Minibinder variants against ribose-5-phosphate isomerase A

The target was ribose-5-phosphate isomerase A from unclassified Actinomycetota.

Target sequence: MTRDEQKRAVARAALAYLEPGGVVGVGTGSTAAFFIEELAAHPELAAAAVPSSEATAAALYKAGIRVAGLDEAPAPAVYVDGADAVDPGLRLIKGAGGALVREKIVATASRLFVCIVDASKLSDRLDGPTGDHPGGAPVPLAVVPLAVPLVSRQVRDLGGTVALRAGYRSDDGLAILDVSGLALDDPERMEATLALLPGVVESGIFARRRADVALVGSEGGLRTLTAPA

Starting binder: GVEAYYNDEGYLIIKFFDKDGNLKPTGEFAPGDTVYSQDKKLYITIHEDYIEDESNYDELSPEEQEIVDKVYEAHEKHLQ

This is the structural model for those sequences.
């Protein structure tokens, strides 16, 4: 299977995790786009979807899927999303597209998190190589604009290098800093450390709220991974 | 618009403004840090003595070209 065929295959497999008539949280990115297409072909599988971004909300609307907020649906039955990196414990790096704040909010609100990826995203460690990132996937930070110089200096003190998306504001009005070179031997500790920096709203480390299930597409087929007990 | 300059600590500051003149998030860059666009057509890494420019200038939008121009201008002044 090609990478696009793998993305569609895991997106289709994710349908089995939905509660018919329930609410599904929907991620952002190319794999999530395949999931929206697959869900649109099976409208009985969800009464509404909670989007992780304005882009996802628009795609759901165009597909004829009712959009709900967490005020209406505070505990979606399942959240379906891709990732930039996945470790053996189903901890993730996410948010290369800039949607990490809402992605983590909806994932945390949801009773089950089903991660859908191709095998190139798997790594033995979150700071280890992936197919798209031989030096490790960068960790995005969503930062209040005033704080960008301060956070940049603090990240450098942690051993990171900063990449700024030029002139960008996320859906929530935040700057996005991609940080490379952080040690992620203890991803939960790094997630907590970054969360305490003044002006950091959220990081792309999903270690405290990790995936419950990962559906992994490869050239040879599909795998289902579950977090160790 | 775009404004770029080095501050007293030797960091490159890049300010971005929308078409109405409103300030977008400002960046501060040490050697090794990068400014990029979402589609990665703009991709510049700032080094102490040179700019590592992975962009194809002719493929950049006018706004992205301005970023490149201002960064090189500021860096050249800084080296003087």

All structures, and all gains, losses and neutral effects described here, were computed rather than measured.

1. E28Q lowered predicted affinity, so the starting design remained the incumbent. E28, on the binder's third strand, had formed salt bridges with target R153 and R156. Glutamine kept the backbone hydrogen bond to R156 and hydrogen-bonded to R153 and the backbone of target P149, but the salt bridges disappeared, as did the packing of binder Y11 against R153. Since the two side chains are similar in size, the missing charge was the likely cause.

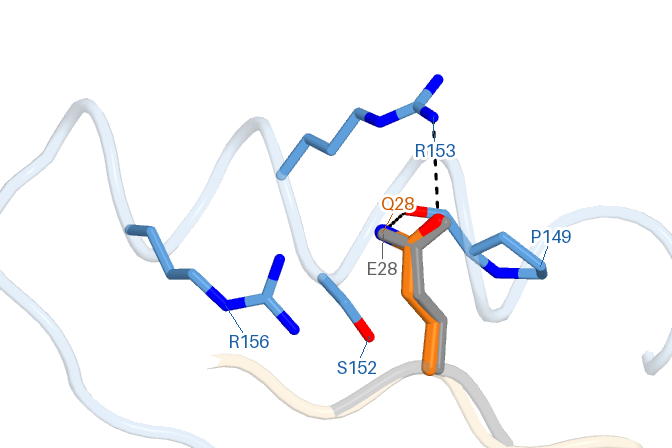
E28Q, with the old side chain in gray, the new one in orange, and target P149, S152, R153 and R156 in blue. Each close-up shows one of several predicted models, with close polar atoms joined by dashes; a bond that most other predictions lack is treated as absent in the text.

2. E28A was strongly disfavored by the calculation and was discarded. The variant could not be placed reliably on the target, leaving its contacts unknown. Alanine lacks both the carboxylate that had paired with target R153 and R156 and most of the chain that had lain against P149 and R153, which may explain why it fared worse than glutamine.

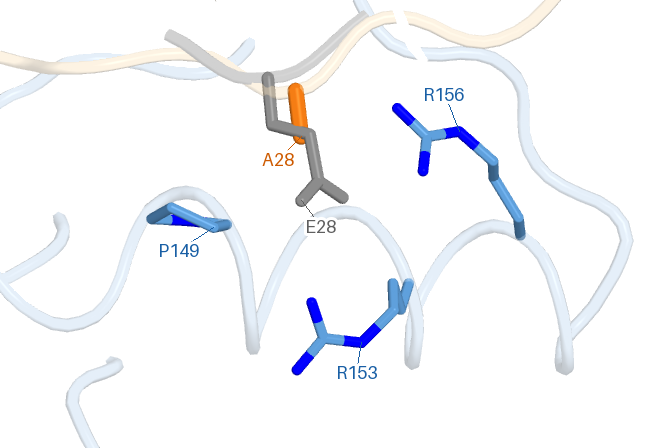
E28A beside target P149, R153 and R156.

3. Y11L, on the binder's second strand, left predicted affinity about level and was not adopted. Tyrosine had rested against target R153, whereas leucine only grazed R153 and R156. The aromatic packing therefore seemed to contribute little.

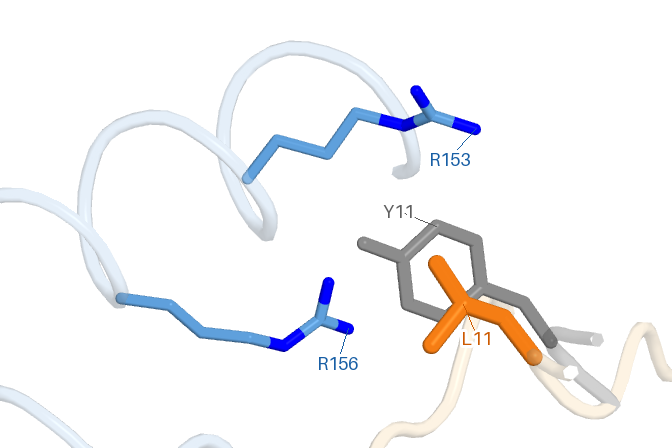
Y11L beside target R153 and R156.

4. Y11W with L23E made the binder much less likely to bind, by the model, and neither was kept. In the incumbent, Y11 lay against target R153, and loop residue L23 made a backbone hydrogen bond to target R169. No dependable complex emerged for the variant, so the effects of the bulkier ring and the new charge could not be separated.

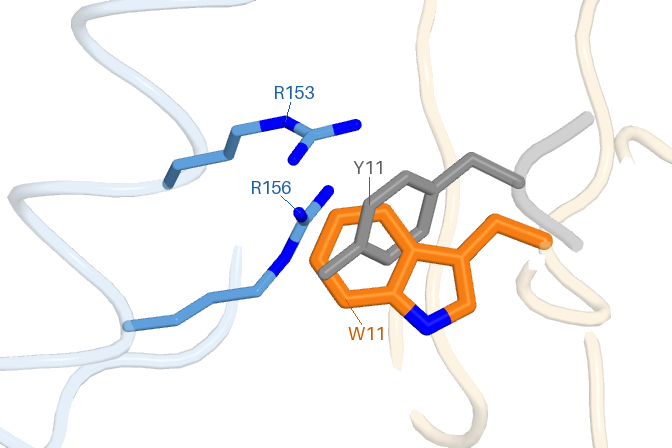
Y11W beside target R153 and R156.

5. With K24E, predicted affinity rose, and this variant became the incumbent. The lysine, on the third strand, had touched target G167; glutamate instead lay against target R169 and formed a salt bridge with it. Reversing a positive charge near an arginine plausibly accounted for the gain. Packing also shifted nearby: binder F16, P25 and T26 picked up target L164, V148 and P149, respectively, while binder F16, P25 and V35 lost target G167, R169 and A166.

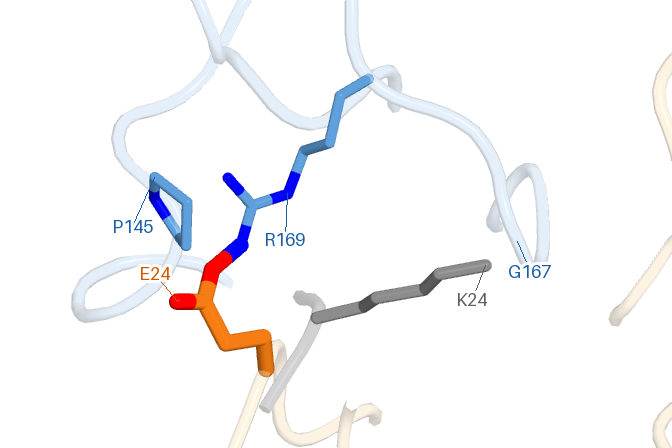
K24E with target P145, G167 and R169.

6. The calculation favored Y11L combined with Y72K, and both joined K24E in the incumbent. Leucine again traded tyrosine's packing on target R153 for glancing contact with R153 and R156. Position 72, in the binder's helix, had no persistent target contact before or after. Y11L alone had been neutral, which hinted at a role for Y72K, but that comparison predated K24E. The contacts did not explain the gain.

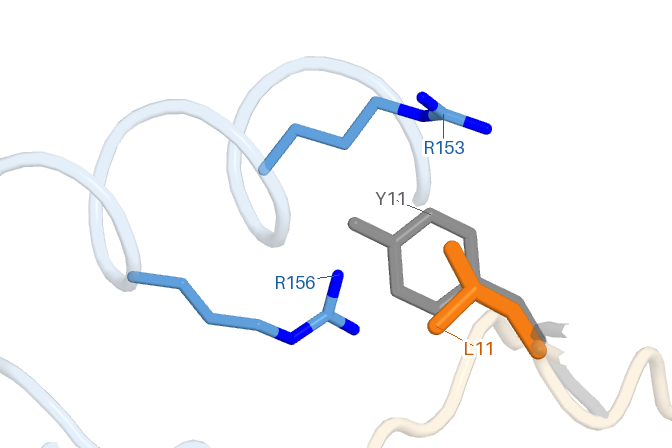
Y11L with target R153 and R156.

7. S61T made no appreciable difference to predicted affinity, and the incumbent stood. Neither serine nor threonine at this binder loop position engaged the target consistently, so the added methyl group apparently had little to act on.

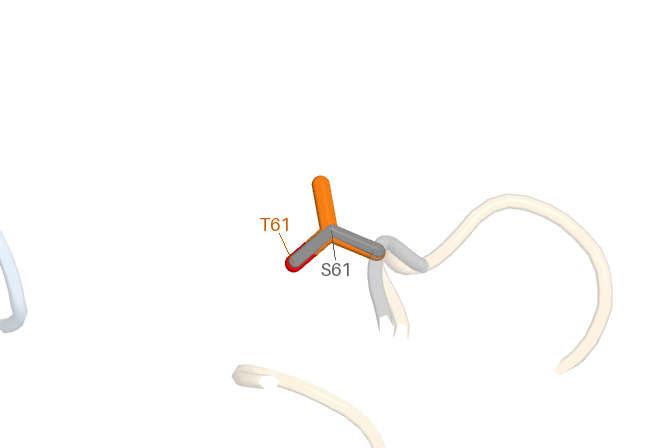
S61T, with no target residue near enough to draw.

8. Predicted affinity fell sharply with E24K and E28L together, and the pair was dropped. Restoring lysine exchanged the salt bridge to target R169 for contact with G167. Binder L28 preserved the packing against target P149 and R153 and the backbone hydrogen bond to R156, but could not form salt bridges. Binder Q38 also lost its hydrogen bond to target R165 and its contact with Y168. Lost charge pairing probably mattered, although each mutation's share was unresolved.

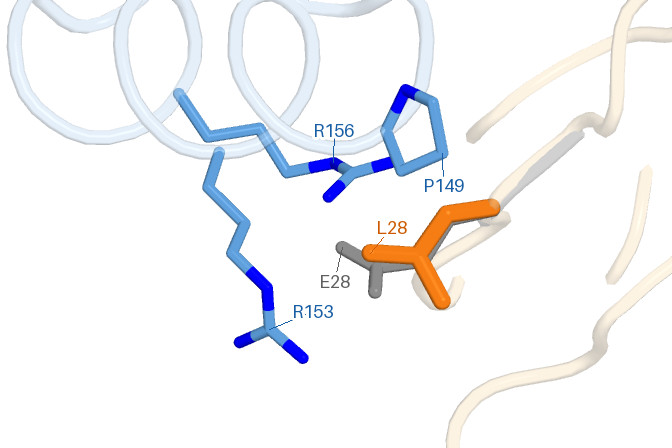
E28L with target P149, R153 and R156.

9. By the model, D33M left the binder far less likely to bind, so aspartate stayed. On the fourth strand, D33 had formed a salt bridge with target R156, packed against V162 and hydrogen-bonded to its backbone. Methionine gave no trustworthy bound arrangement, and its uncharged side chain was presumably unable to replace those polar interactions.

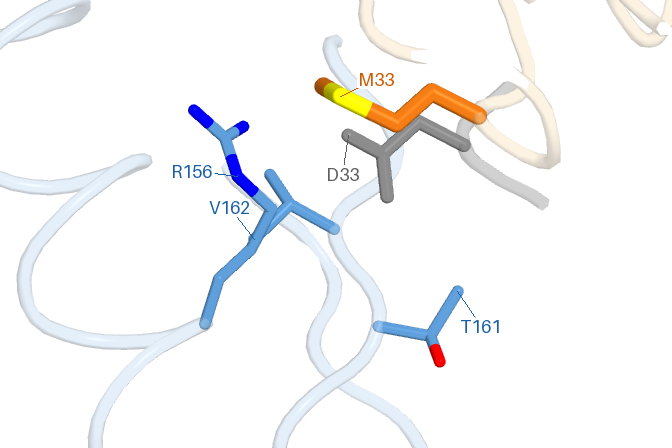
D33M near target R156, T161 and V162.

10. A30E plus Q38L, both in binder loops, was heavily disfavored by the calculation and was set aside. Binder E30 kept alanine's contact with target R156 and added a salt bridge. Binder Q38 had hydrogen-bonded to target R165 and the backbone of G97; leucine merely packed against R165 and Y168. Binder Y36 also lost its hydrogen bond to R165. These losses may have outweighed the new salt bridge, but A30E could itself have been harmful.

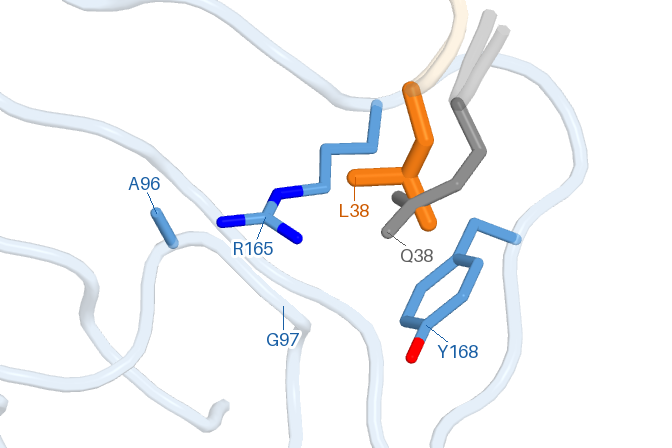
Q38L among target A96, G97, R165 and Y168.

11. D33L caused a steep fall in predicted affinity and was not retained. As with methionine, the binder's placement was too uncertain to assign contacts. Leucine branches much as aspartate does, so the result suggested that target R156 and the V162 backbone called for the carboxylate's chemistry more than its shape.

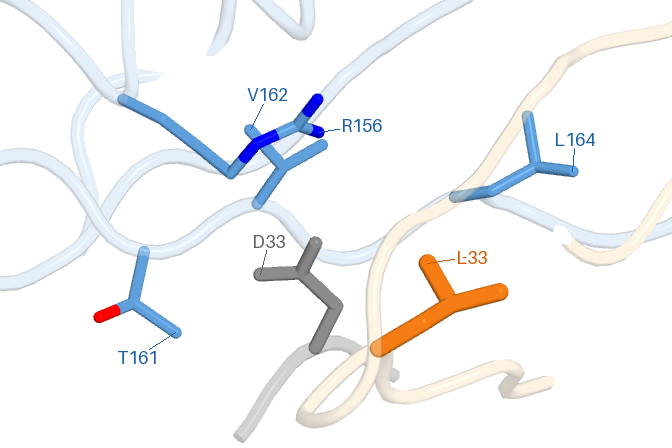
D33L near target R156, T161, V162 and L164.

12. P25L raised predicted affinity substantially and entered the incumbent. Proline, on the third strand, had contacted target P145 and V148; leucine kept both and also reached L164. Next door, binder E24 exchanged its salt bridge with target R169 for a backbone hydrogen bond. Fuller coverage of the hydrophobic patch was one plausible cause. Removing proline also freed a backbone amide and may have eased the strand's geometry.

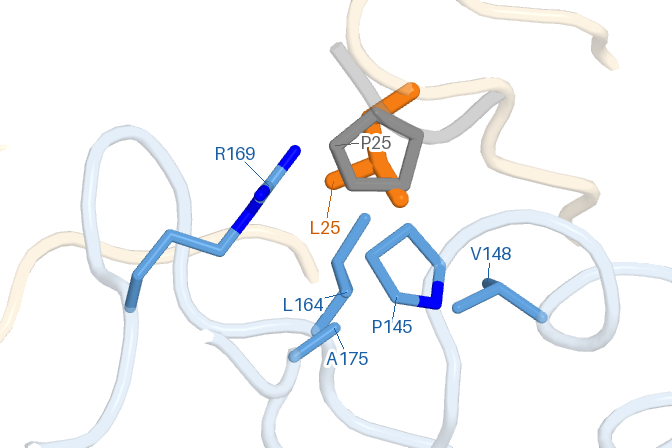
P25L among target P145, V148, L164, R169 and A175.

13. The variant carrying E28G and A30S was less likely to bind, according to the model, and the incumbent held. Glycine gave up glutamate's interactions with target P149, R153 and R156 and only brushed S152, while binder F16 lost target A166. Binder S30 stayed against R156 and added a hydrogen bond to it. That bond might have softened the loss relative to E28A, though the backgrounds differed too.

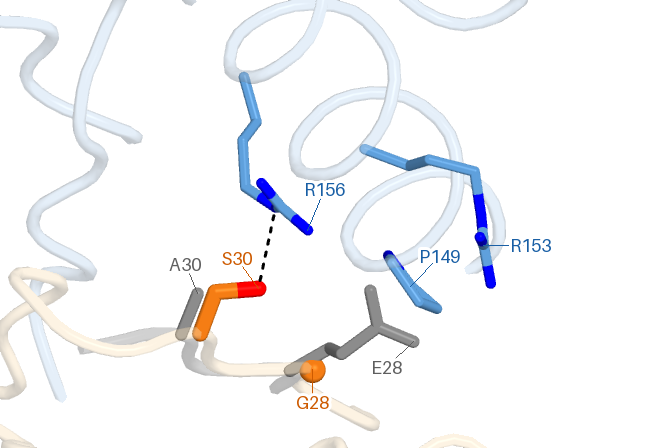
E28G and A30S with target P149, R153 and R156.

14. The calculation strongly disfavored F29V, on the third strand, so phenylalanine was kept. Its ring had packed against target L164, whereas valine made only marginal contact with R156. Binder L25 also lost touch with L164. The large side chain thus appeared both to cover this hydrophobic spot and to support neighboring packing.

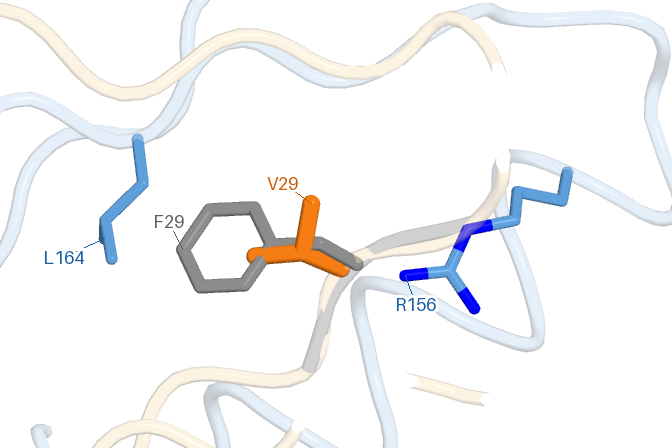
F29V beside target R156 and L164.

15. With E24D and L25V, predicted affinity was essentially unchanged, and neither was carried forward. Aspartate kept the backbone hydrogen bond to target R169 and added a salt bridge. Valine held on to target P145 and V148 but fell short of L164. The effects may have cancelled, or reaching L164 may have mattered less than having a hydrophobic residue other than proline.

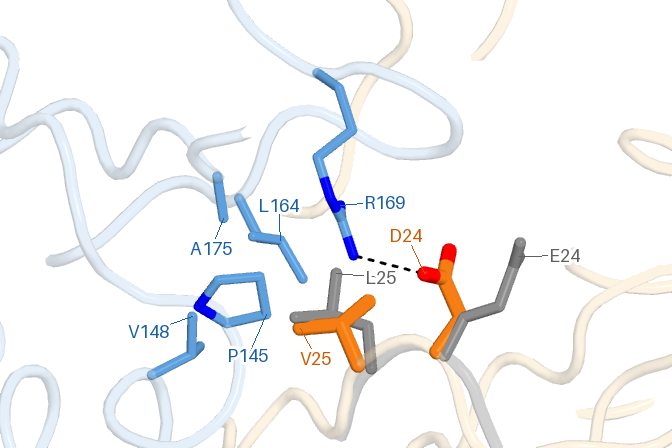
E24D and L25V among target P145, V148, L164, R169 and A175.

16. Y36H, on the fourth strand, was about as likely to bind as the incumbent, by the model, and did not replace it. Histidine preserved the backbone hydrogen bonds with target L164 and A166, the packing against A163 and R165, and the hydrogen bond to D178. It lost tyrosine's packing against L164 and D178 and its hydrogen bond to R165. Strand pairing and a polar ring seemed sufficient here.

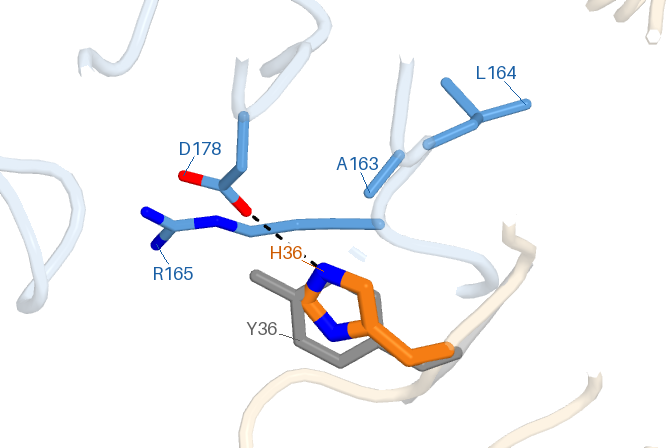
Y36H with target A163, L164, R165 and D178.

The best design was variant 12, which carried Y11L, K24E, P25L and Y72K. Its predicted affinity was far above that of the starting binder, and its interface was modelled with confidence.

Final binder: GVEAYYNDEGLLIIKFFDKDGNLELTGEFAPGDTVYSQDKKLYITIHEDYIEDESNYDELSPEEQEIVDKVKEAHEKHLQ

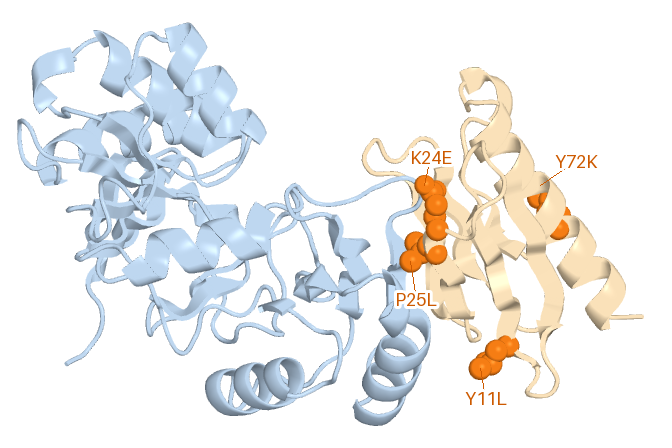
The final complex, with the target in pale blue, the binder in pale orange and the mutated side chains as orange spheres.

Overall, the predictions favored a binder that paired a strand with the target and answered its arginines with acidic side chains. Binder T34 and Y36 supplied the backbone pairing with target V162, L164 and A166, and histidine was tolerated at 36. Binder E28 engaged target R153 and R156, and binder D33 engaged R156. At binder position 24, near target R169, an acid was preferred to lysine.

The predictions also favored hydrophobic cover for target P145, V148 and L164, provided by binder F29 and by leucine at 25, or valine when accompanied by D24. Binder position 11 tolerated leucine, while the case for a hydrogen-bonding residue at 38 rested only on a double mutation. By the model, the changes to avoid were removing the carboxylate at 28 or 33, shrinking F29 to valine, and returning to lysine at 24 or proline at 25.